Binder design against a Tlde1 domain-containing protein

The target was a Tlde1 domain-containing protein from unclassified Hyphomicrobiales, possibly a single domain of it.

Target sequence: MGGEQLASLPPPGQPGPTEPPAASRPEVTDVPLPGPGDKYAVYDIKGGKVYMPSGEKLEAHSGYGEGFDNIAYVNKRMIGPTPPNTYTLTMRERLFHGVEALRMKPTADAKMFGRDGFLTHSYLMGERGDSNGCISFKEYDKFLAAYKRGEVTRIIVVAQLANPPEPENPLLAWLSGKPK

Starting minibinder, 67 residues: QSKAFLDRLHREAMEVAQRMDARQQERLRRQGPGPPRDDPNYYNPNGGLTQTAIMDRAFERVLRRHQ

A model of the two together, with the target as the first chain:
């Protein structure tokens, strides 16, 4: 793999060549969560959540076995989660394993690692929601309905949101008896 | 029962799909990309099958073994 190591020697005169954000920047981003007028959803791989313009949070996952929800495997075909990127959504002409899956077409120039053919669909491989890298939803009917109503036309995939909401103290929330 | 059976079929299909994909990747490595093909649901720009198309074929193969 000689081409993969072309950047091991930095060009002269560049500041901080061994730490460029483009090469090693983590996938944690400060992507704004959608509001009611937006037409995009945000999928947080580490969080296992898709944030909808309605304000709903839908449980979703991607990746298989060791690659389940694990961005470290993003370069492993059939194993890793969905590569972080922006994707437009279109309806497939045919069902995918009995499901009305949506095709995800990457539109940003982020790395795809030679991986392709990503879809959104319901859980197909057990109750955990493993996939070969497609976004697998626990309640897919909600996501699909939003798409069909025209509420979502894109999905932005990130490895991890910078500031997901957290309760002040999870133990105190548990003790107070609040449902999740 | 039919959900558990389908879950098992899909896991079997994943194993088949991984073997099919490995063979395709080896062929592409040796021979390089093929000509562009129609239907982006099934073909990459390099003429190879998408991961989803491989899964479809793998699942059909596994399903036939159980008929």
């Amino acid at each position: 793999m000689g081409g993969e190591q072309l950047a091991s020697l930095p060009p002269p005169g560049q500041p901080g060549p061994t730490e460029p954000p483009a090469a090693s920047r983590p996938e944690v981003t400060d992507v704004p969560l959608p509001g009611p007028g937006d037409k995009y959803a945000v999928y947080d791989i580490k969080g296992g959540k898709v944030y909808m313009p309605s304000g709903e949070k839908l449980e979703a996952h991607s990746g298989y076995g060791e690659g389940f929800d694990n961005i470290a495997y993003v370069n492993k075909r059939m194993i890793g989660p969905t590569p972080p990127n922006t994707y437009t959504l279109t309806m497939r002409e045919r069902l995918f394993h009995g499901v009305e899956a949506l095709r995800m077409k990457p539109t940003a120039d982020a790395k795809m690692f030679g991986r392709d053919g990503f879809l959104t669909h319901s859980y197909l491989m057990g109750e955990r929601g493993d996939s070969n890298g497609c976004i697998s939803f626990k309640e897919y009917d909600k996501f699909l309905a939003a798409y069909k109503r025209g509420e979502v036309t894109r999905i932005i995939v990130v490895a991890q949101l910078a500031n997901p909401p957290e309760p002040e103290n999870p133990l105190l929330a548990w003790l107070s008896g609040k449902p999740k | 029962q039919s959900k558990a059976f389908l879950d098992r079929l899909h896991r079997e299909a994943m194993e088949v799909a991984q073997r099919m994909d490995a063979r395709q990747q080896e062929r592409l490595r040796r021979q390089g990309p093929g000509p562009p093909r129609d239907d982006p649901n099934y073909y990459n720009p390099n003429g190879g099958l998408t991961q989803t198309a491989i899964m479809d074929r793998a699942f059909e193969r596994v399903l036939r073994r159980h008929q």

The site consisted mostly of loops. The binder's first helix lay against target Tyr64, Arg77 and Leu124 to Gly126, while its connecting loop and second helix reached target Arg94, Phe96, His97, Asp116 and Gly117. All structures and binding outcomes here were computed, and none came from an experiment. Each trial made swaps in the parent sequence, the best design up to that point, and was compared with it.

Trial 1. His10Ser, Asn41Thr and Leu49Lys were predicted to be damaging. In helix 1, His10 had hydrogen-bonded to target His97 and the Leu124 backbone and packed against Leu124 and Met125. The short serine kept none of this, which probably outweighed the new packing of loop residue Thr41 on target Arg92 and Leu119.

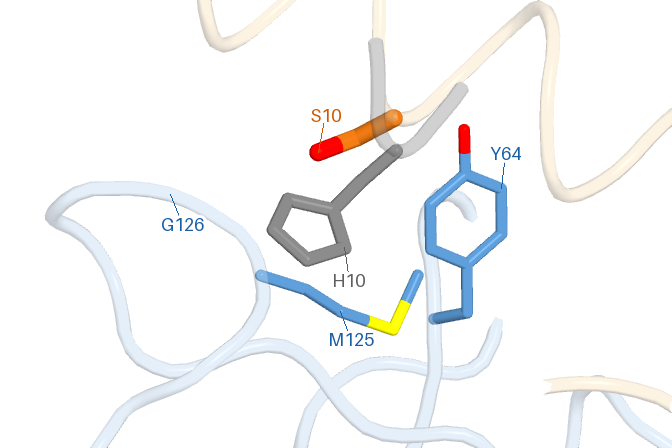
His10Ser near target Tyr64, Met125 and Gly126, with the old binder overlaid on the new pose, the old side chain gray, the new one orange and target residues blue. Each close-up shows one of several predicted models, with close polar atoms joined by dashes; some don't hold up in repeat predictions, and the text doesn't count them.

Trial 2. With Gln51Glu and Met55Phe, both in helix 2, predicted affinity increased greatly. Glu51 added salt bridges to target Arg77 and Arg115 that neutral glutamine could not form. Met55 had only grazed the surface, whereas Phe55 packed on target Phe96, His97 and Met125. Either gain could have driven the result, and both swaps entered the parent sequence.

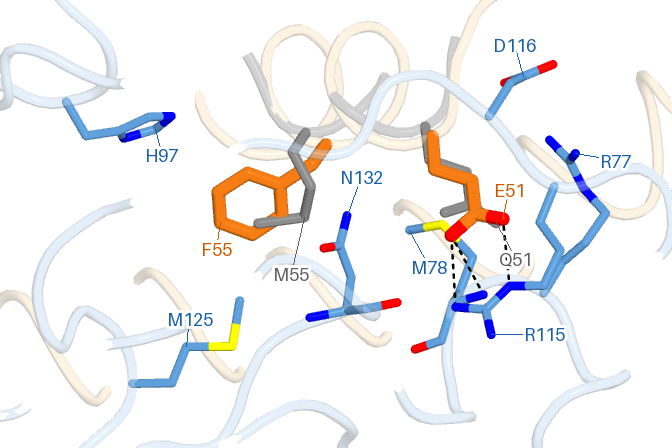
Gln51Glu and Met55Phe among target Arg77, His97, Arg115 and Met125.

Trial 3. Asp7Asn and Phe55Tyr decreased predicted affinity. Asn7 lost the aspartate's hydrogen bond to the target Gly126 backbone and its packing on Met125. Tyr55 kept the same partners as phenylalanine, but binder His10 lost its hydrogen bonds, so the added hydroxyl may have unsettled this shared patch.

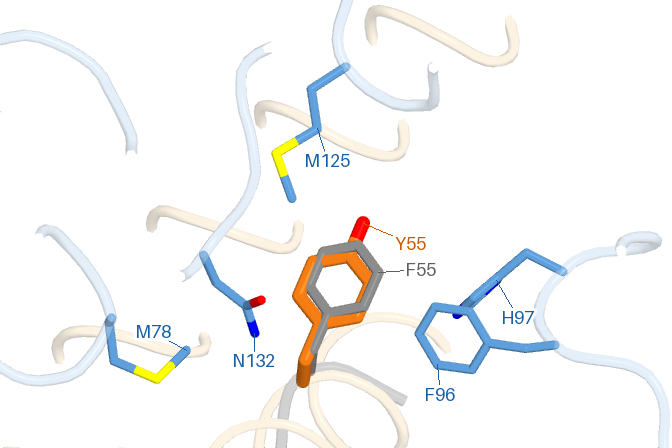
Phe55Tyr beside target Phe96, His97 and Met125.

Trial 4. Arg11Tyr, Asp21Phe and Asp56Glu were predicted to be severely damaging. The two helix 1 aromatics packed on the target but gave up a hydrogen bond to its Met125 backbone and a salt bridge to its Arg77, respectively. Glu56, in helix 2, exchanged a hydrogen bond to target His97 for a salt bridge to Arg92. The new contacts apparently could not replace the polar ones lost.

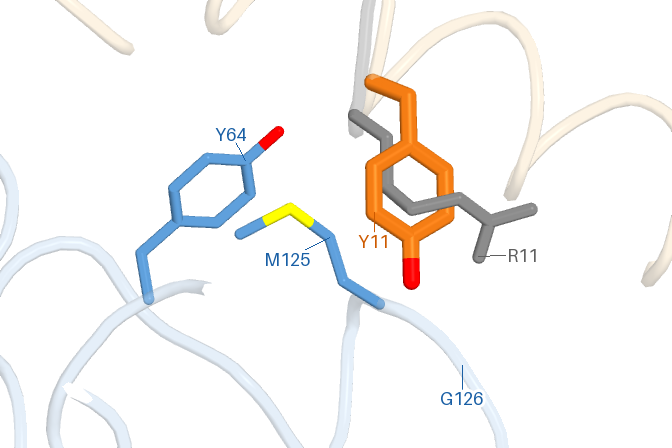
Arg11Tyr near target Tyr64, Met125 and Gly126.

Trial 5. After Ile54Asn and Asp56Leu, predicted affinity decreased sharply, and the binder could not be placed reliably. Ile54 had only brushed target Arg77, while Asp56 had packed on Phe96 and hydrogen-bonded to His97. Leucine cannot make that bond, and asparagine may have weakened helix 2, but neither explanation could be checked without a dependable structure.

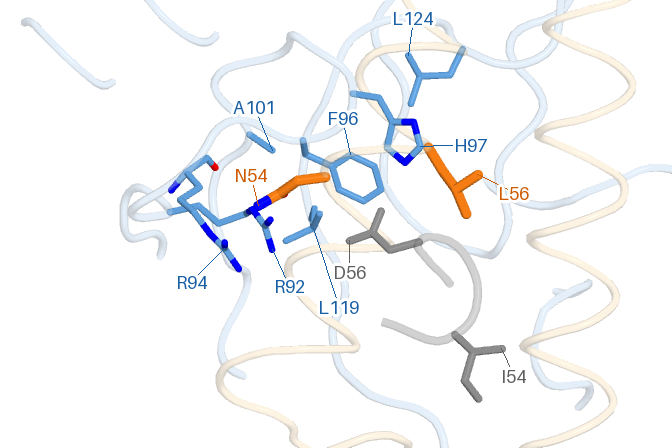
Asp56Leu and Ile54Asn laid onto the parent's pose, with target Arg92, Phe96 and His97.

Trial 6. Glu51Pro with Asp56Glu brought a large decrease in predicted affinity. Pro51 retained only packing on target Met78, losing both salt bridges. Glu56 again reached target Arg92 and lacked the bond to His97, suggesting that the longer acid suited this spot less well.

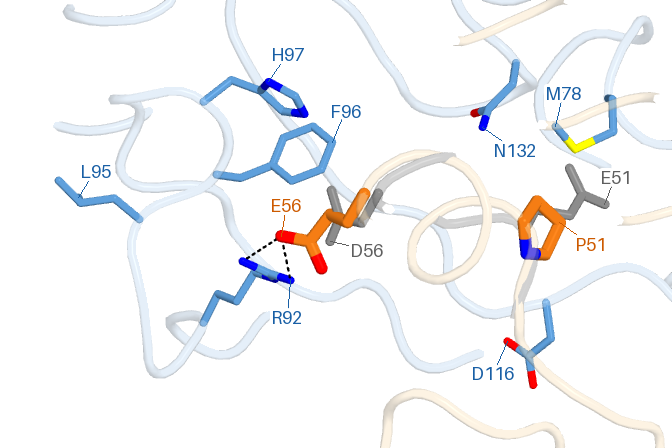
Glu51Pro and Asp56Glu near target Met78, Arg92, Phe96 and His97.

Trial 7. Asp7Phe and Leu49Asp were predicted to be tolerated, with no clear change, and were not kept. Phe7 lost the hydrogen bond to target Gly126 but spread across Leu124 to Glu127, perhaps an even exchange. The backbone of Asp49 bonded to target Arg77, while binder Glu51 lost its salt bridge to that arginine.

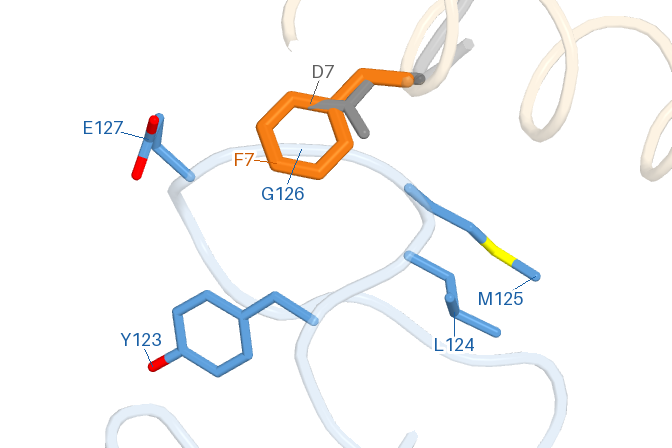
Asp7Phe along target Leu124, Met125, Gly126 and Glu127.

Trial 8. Asp56Ile and Phe59Leu, both in helix 2, were predicted to be damaging. Ile56 packed on target Phe96 and His97 without the hydrogen bond, and Leu59 lost the contact that phenylalanine had made with His97. The binder shifted, and its Asp7 lost hold of target Met125 and Gly126, possibly because the grip on His97 had helped set the pose.

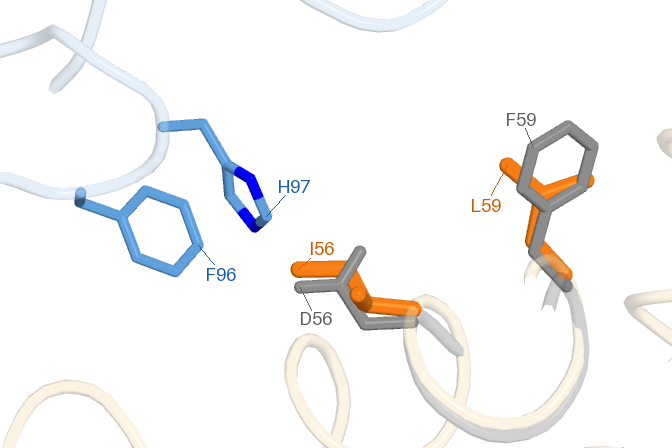
Asp56Ile and Phe59Leu beside target Phe96 and His97, with the old binder overlaid on the new pose.

Trial 9. Thr50Val, Thr52Asp and Arg61Glu were predicted to be advantageous. Asp52, early in helix 2, kept the threonine's packing on target Phe96 and Leu119 and added salt bridges to Arg92 and Arg103. That charge pairing was the likeliest cause, since Val50 met target Asp116 and Gly117 as before and position 61 made no lasting contact. All three swaps joined the parent sequence.

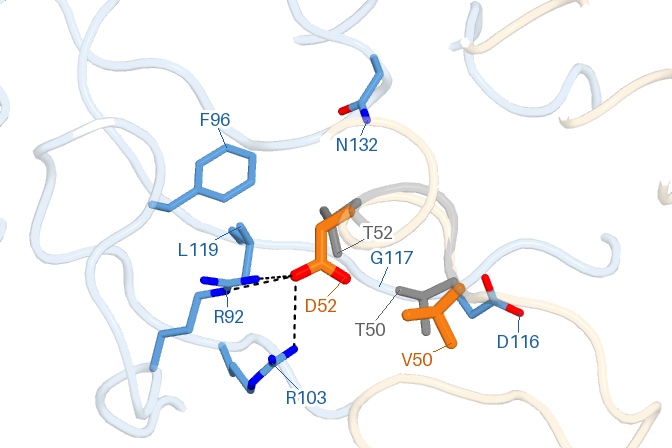
Thr52Asp and Thr50Val with target Arg92, Arg103, Asp116 and Gly117.

Trial 10. Leu6Asn and Asp56Leu decreased predicted affinity. Position 6, in helix 1, had scarcely met the target. Asp56 by now had a salt bridge to target Arg92 as well as its bond to His97, and leucine traded both for more packing. The pose moved again, consistent with the aspartate helping to orient the binder.

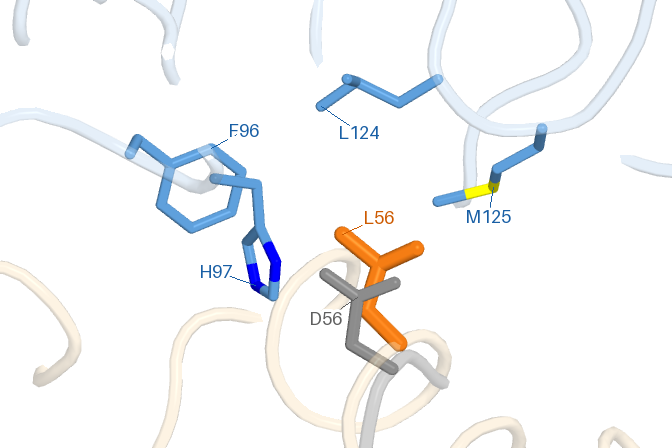
Asp56Leu near target Phe96, His97 and Met125, with the old binder overlaid on the new pose.

Trial 11. Gln18Arg, Asp21Glu and Val50Gly left predicted affinity essentially unchanged, so the parent sequence stayed. Arg18 gained packing on target Tyr64 and Ile79, and Glu21 preserved the salt bridge to Arg77. Gly50 lost most of the valine's contact with target Asp116 and Gly117, a loss that was either minor or offset.

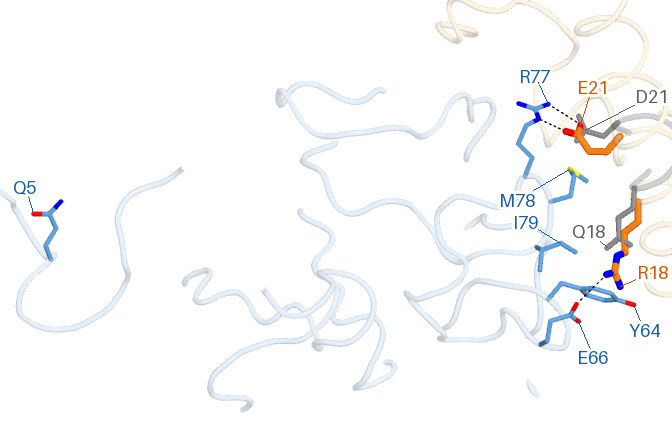
Asp21Glu and Gln18Arg near target Tyr64, Arg77, Met78 and Ile79.

Trial 12. Asp7Ser, Arg11Trp and Phe59Ser were predicted to be damaging. Ser7 kept the hydrogen bond to target Gly126 but not the packing. Trp11 covered target Tyr64, Met125 and Asp130, though like tyrosine it lacked the arginine's bond to the Met125 backbone. Ser59 hardly reached target His97. Any of these losses could have mattered.

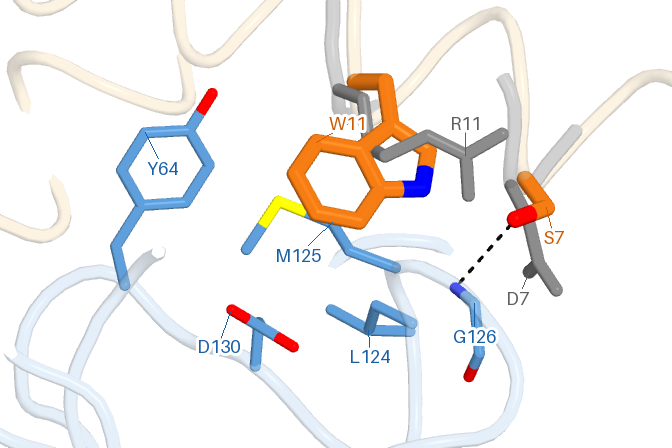
Arg11Trp and Asp7Ser with target Tyr64, Met125, Gly126 and Asp130.

Trial 13. With Asp21Gln, Tyr42Glu and Phe55Trp, predicted affinity decreased steeply, and no trustworthy pose emerged. Gln21 lacked the charge for pairing with target Arg77. Glu42 put an acid where the loop tyrosine had bonded to target Glu93, and Trp55 may have been too bulky for the Phe96 patch. These explanations remained conjecture.

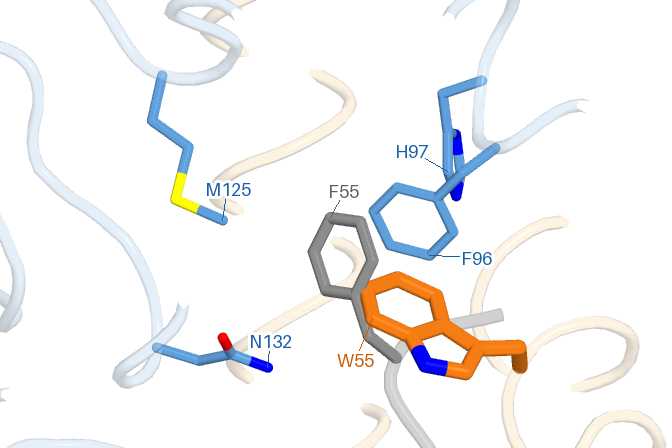
Phe55Trp laid onto the parent's pose beside target Phe96, His97 and Met125.

Trial 14. Asp38Pro, Gly48Leu and Ile54Leu increased predicted affinity. Leu48, in the loop, packed on target Arg77 where glycine had made no lasting contact. Leu54 packed on target Met78, whereas isoleucine had only skimmed Arg77. This nonpolar cover plausibly helped, although Pro38, with no steady contact itself, may have stiffened the loop. All three were carried forward.

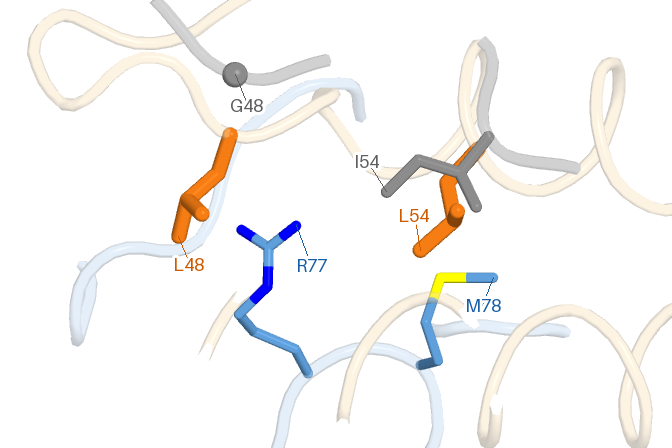
Ile54Leu and Gly48Leu against target Arg77 and Met78.

Trial 15. Asp7Phe, Gln25Glu and Asp52Gln were predicted to be strongly damaging. Gln52 kept its packing but lost the salt bridges to target Arg92 and Arg103. This was the probable cause, since Phe7 repeated the contacts it had made in a tolerated variant and Glu25 gained a salt bridge to target Arg77.

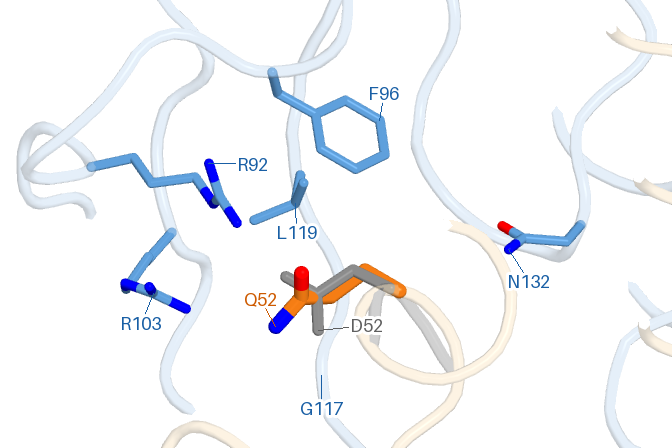
Asp52Gln with target Arg92, Phe96, Arg103 and Leu119.

Trial 16. Ala17Arg and Val50Ala caused a large decrease in predicted affinity. Ala50 lost most of its contact with target Asp116 and Gly117, but so had glycine in a tolerated variant. Arg17 gained packing on target Met78 and a hydrogen bond to Asn132, while its helix 1 neighbours Glu15 and Gln18 lost contacts. Crowding was possible, but the contacts did not explain so large a drop.

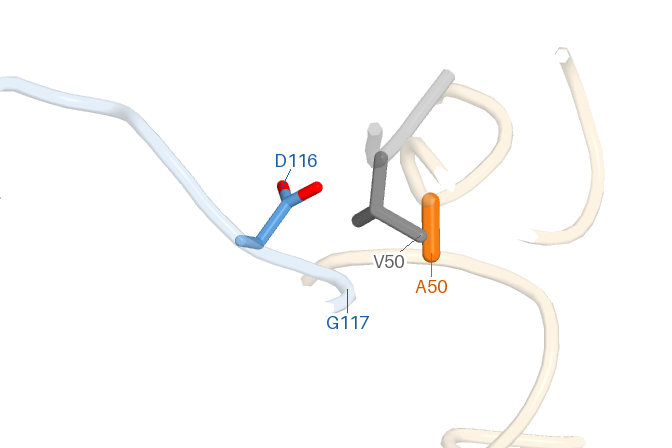
Val50Ala beside target Asp116 and Gly117.

Trial 17. His10Phe, Tyr42Trp and Glu51Asp were predicted to be damaging. Phe10 packed without the histidine's hydrogen bonds, and Trp42 replaced a hydrogen bond to target Arg94 with packing. The shorter Asp51 paired with target Arg77 instead of Arg115 and sat close to the like charge of Asp116, suggesting that reach mattered as well as charge.

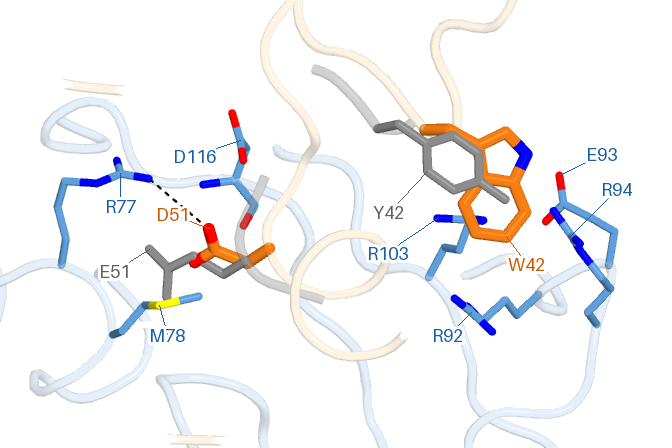
Glu51Asp and Tyr42Trp with target Arg77, Arg92, Arg94 and Asp116.

The best design came from trial 14 and combined the swaps of trials 2, 9 and 14. Its predicted affinity was far above that of the start, and its interface was modelled with confidence.

Final sequence: QSKAFLDRLHREAMEVAQRMDARQQERLRRQGPGPPRPDPNYYNPNGLLVEDALFDRAFEEVLRRHQ

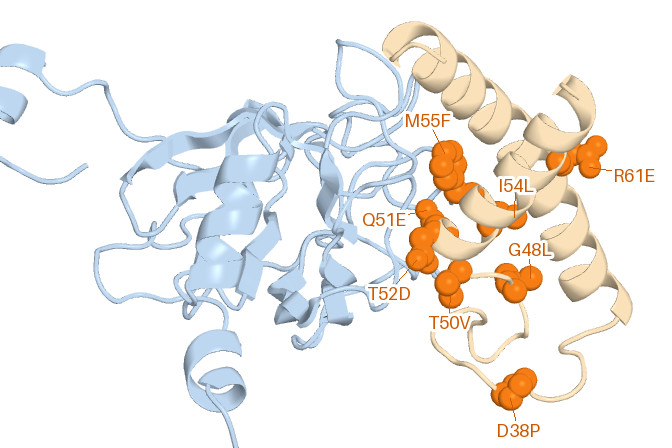
The final complex, with the target pale blue, the binder pale orange and side chains differing from the start as orange spheres.

Since swaps always came in groups, the preferences at single positions were inferred. The predictions favored three acids on binder helix 2: Glu51 reaching target Arg115, Asp52 between target Arg92 and Arg103, and Asp56 linking target Arg92 and His97. They also favored Phe55 and Phe59 around the target's Phe96 and His97 patch, with leucines at 48 and 54 covering target Arg77 and Met78. Helix 1 fared best with His10 and Arg11 hydrogen-bonding to the backbone of target Leu124 and Met125, and an acid at 21 facing Arg77. Binder positions 7, 18, 49 and 50 appeared more permissive.

The predictions argued against neutralizing the helix 2 acids or changing their length, enlarging Phe55, shrinking Phe59, or putting arginine at 17. They also disfavored trading the polar bonds at binder positions 10, 11, 21 and 56 for hydrophobic packing.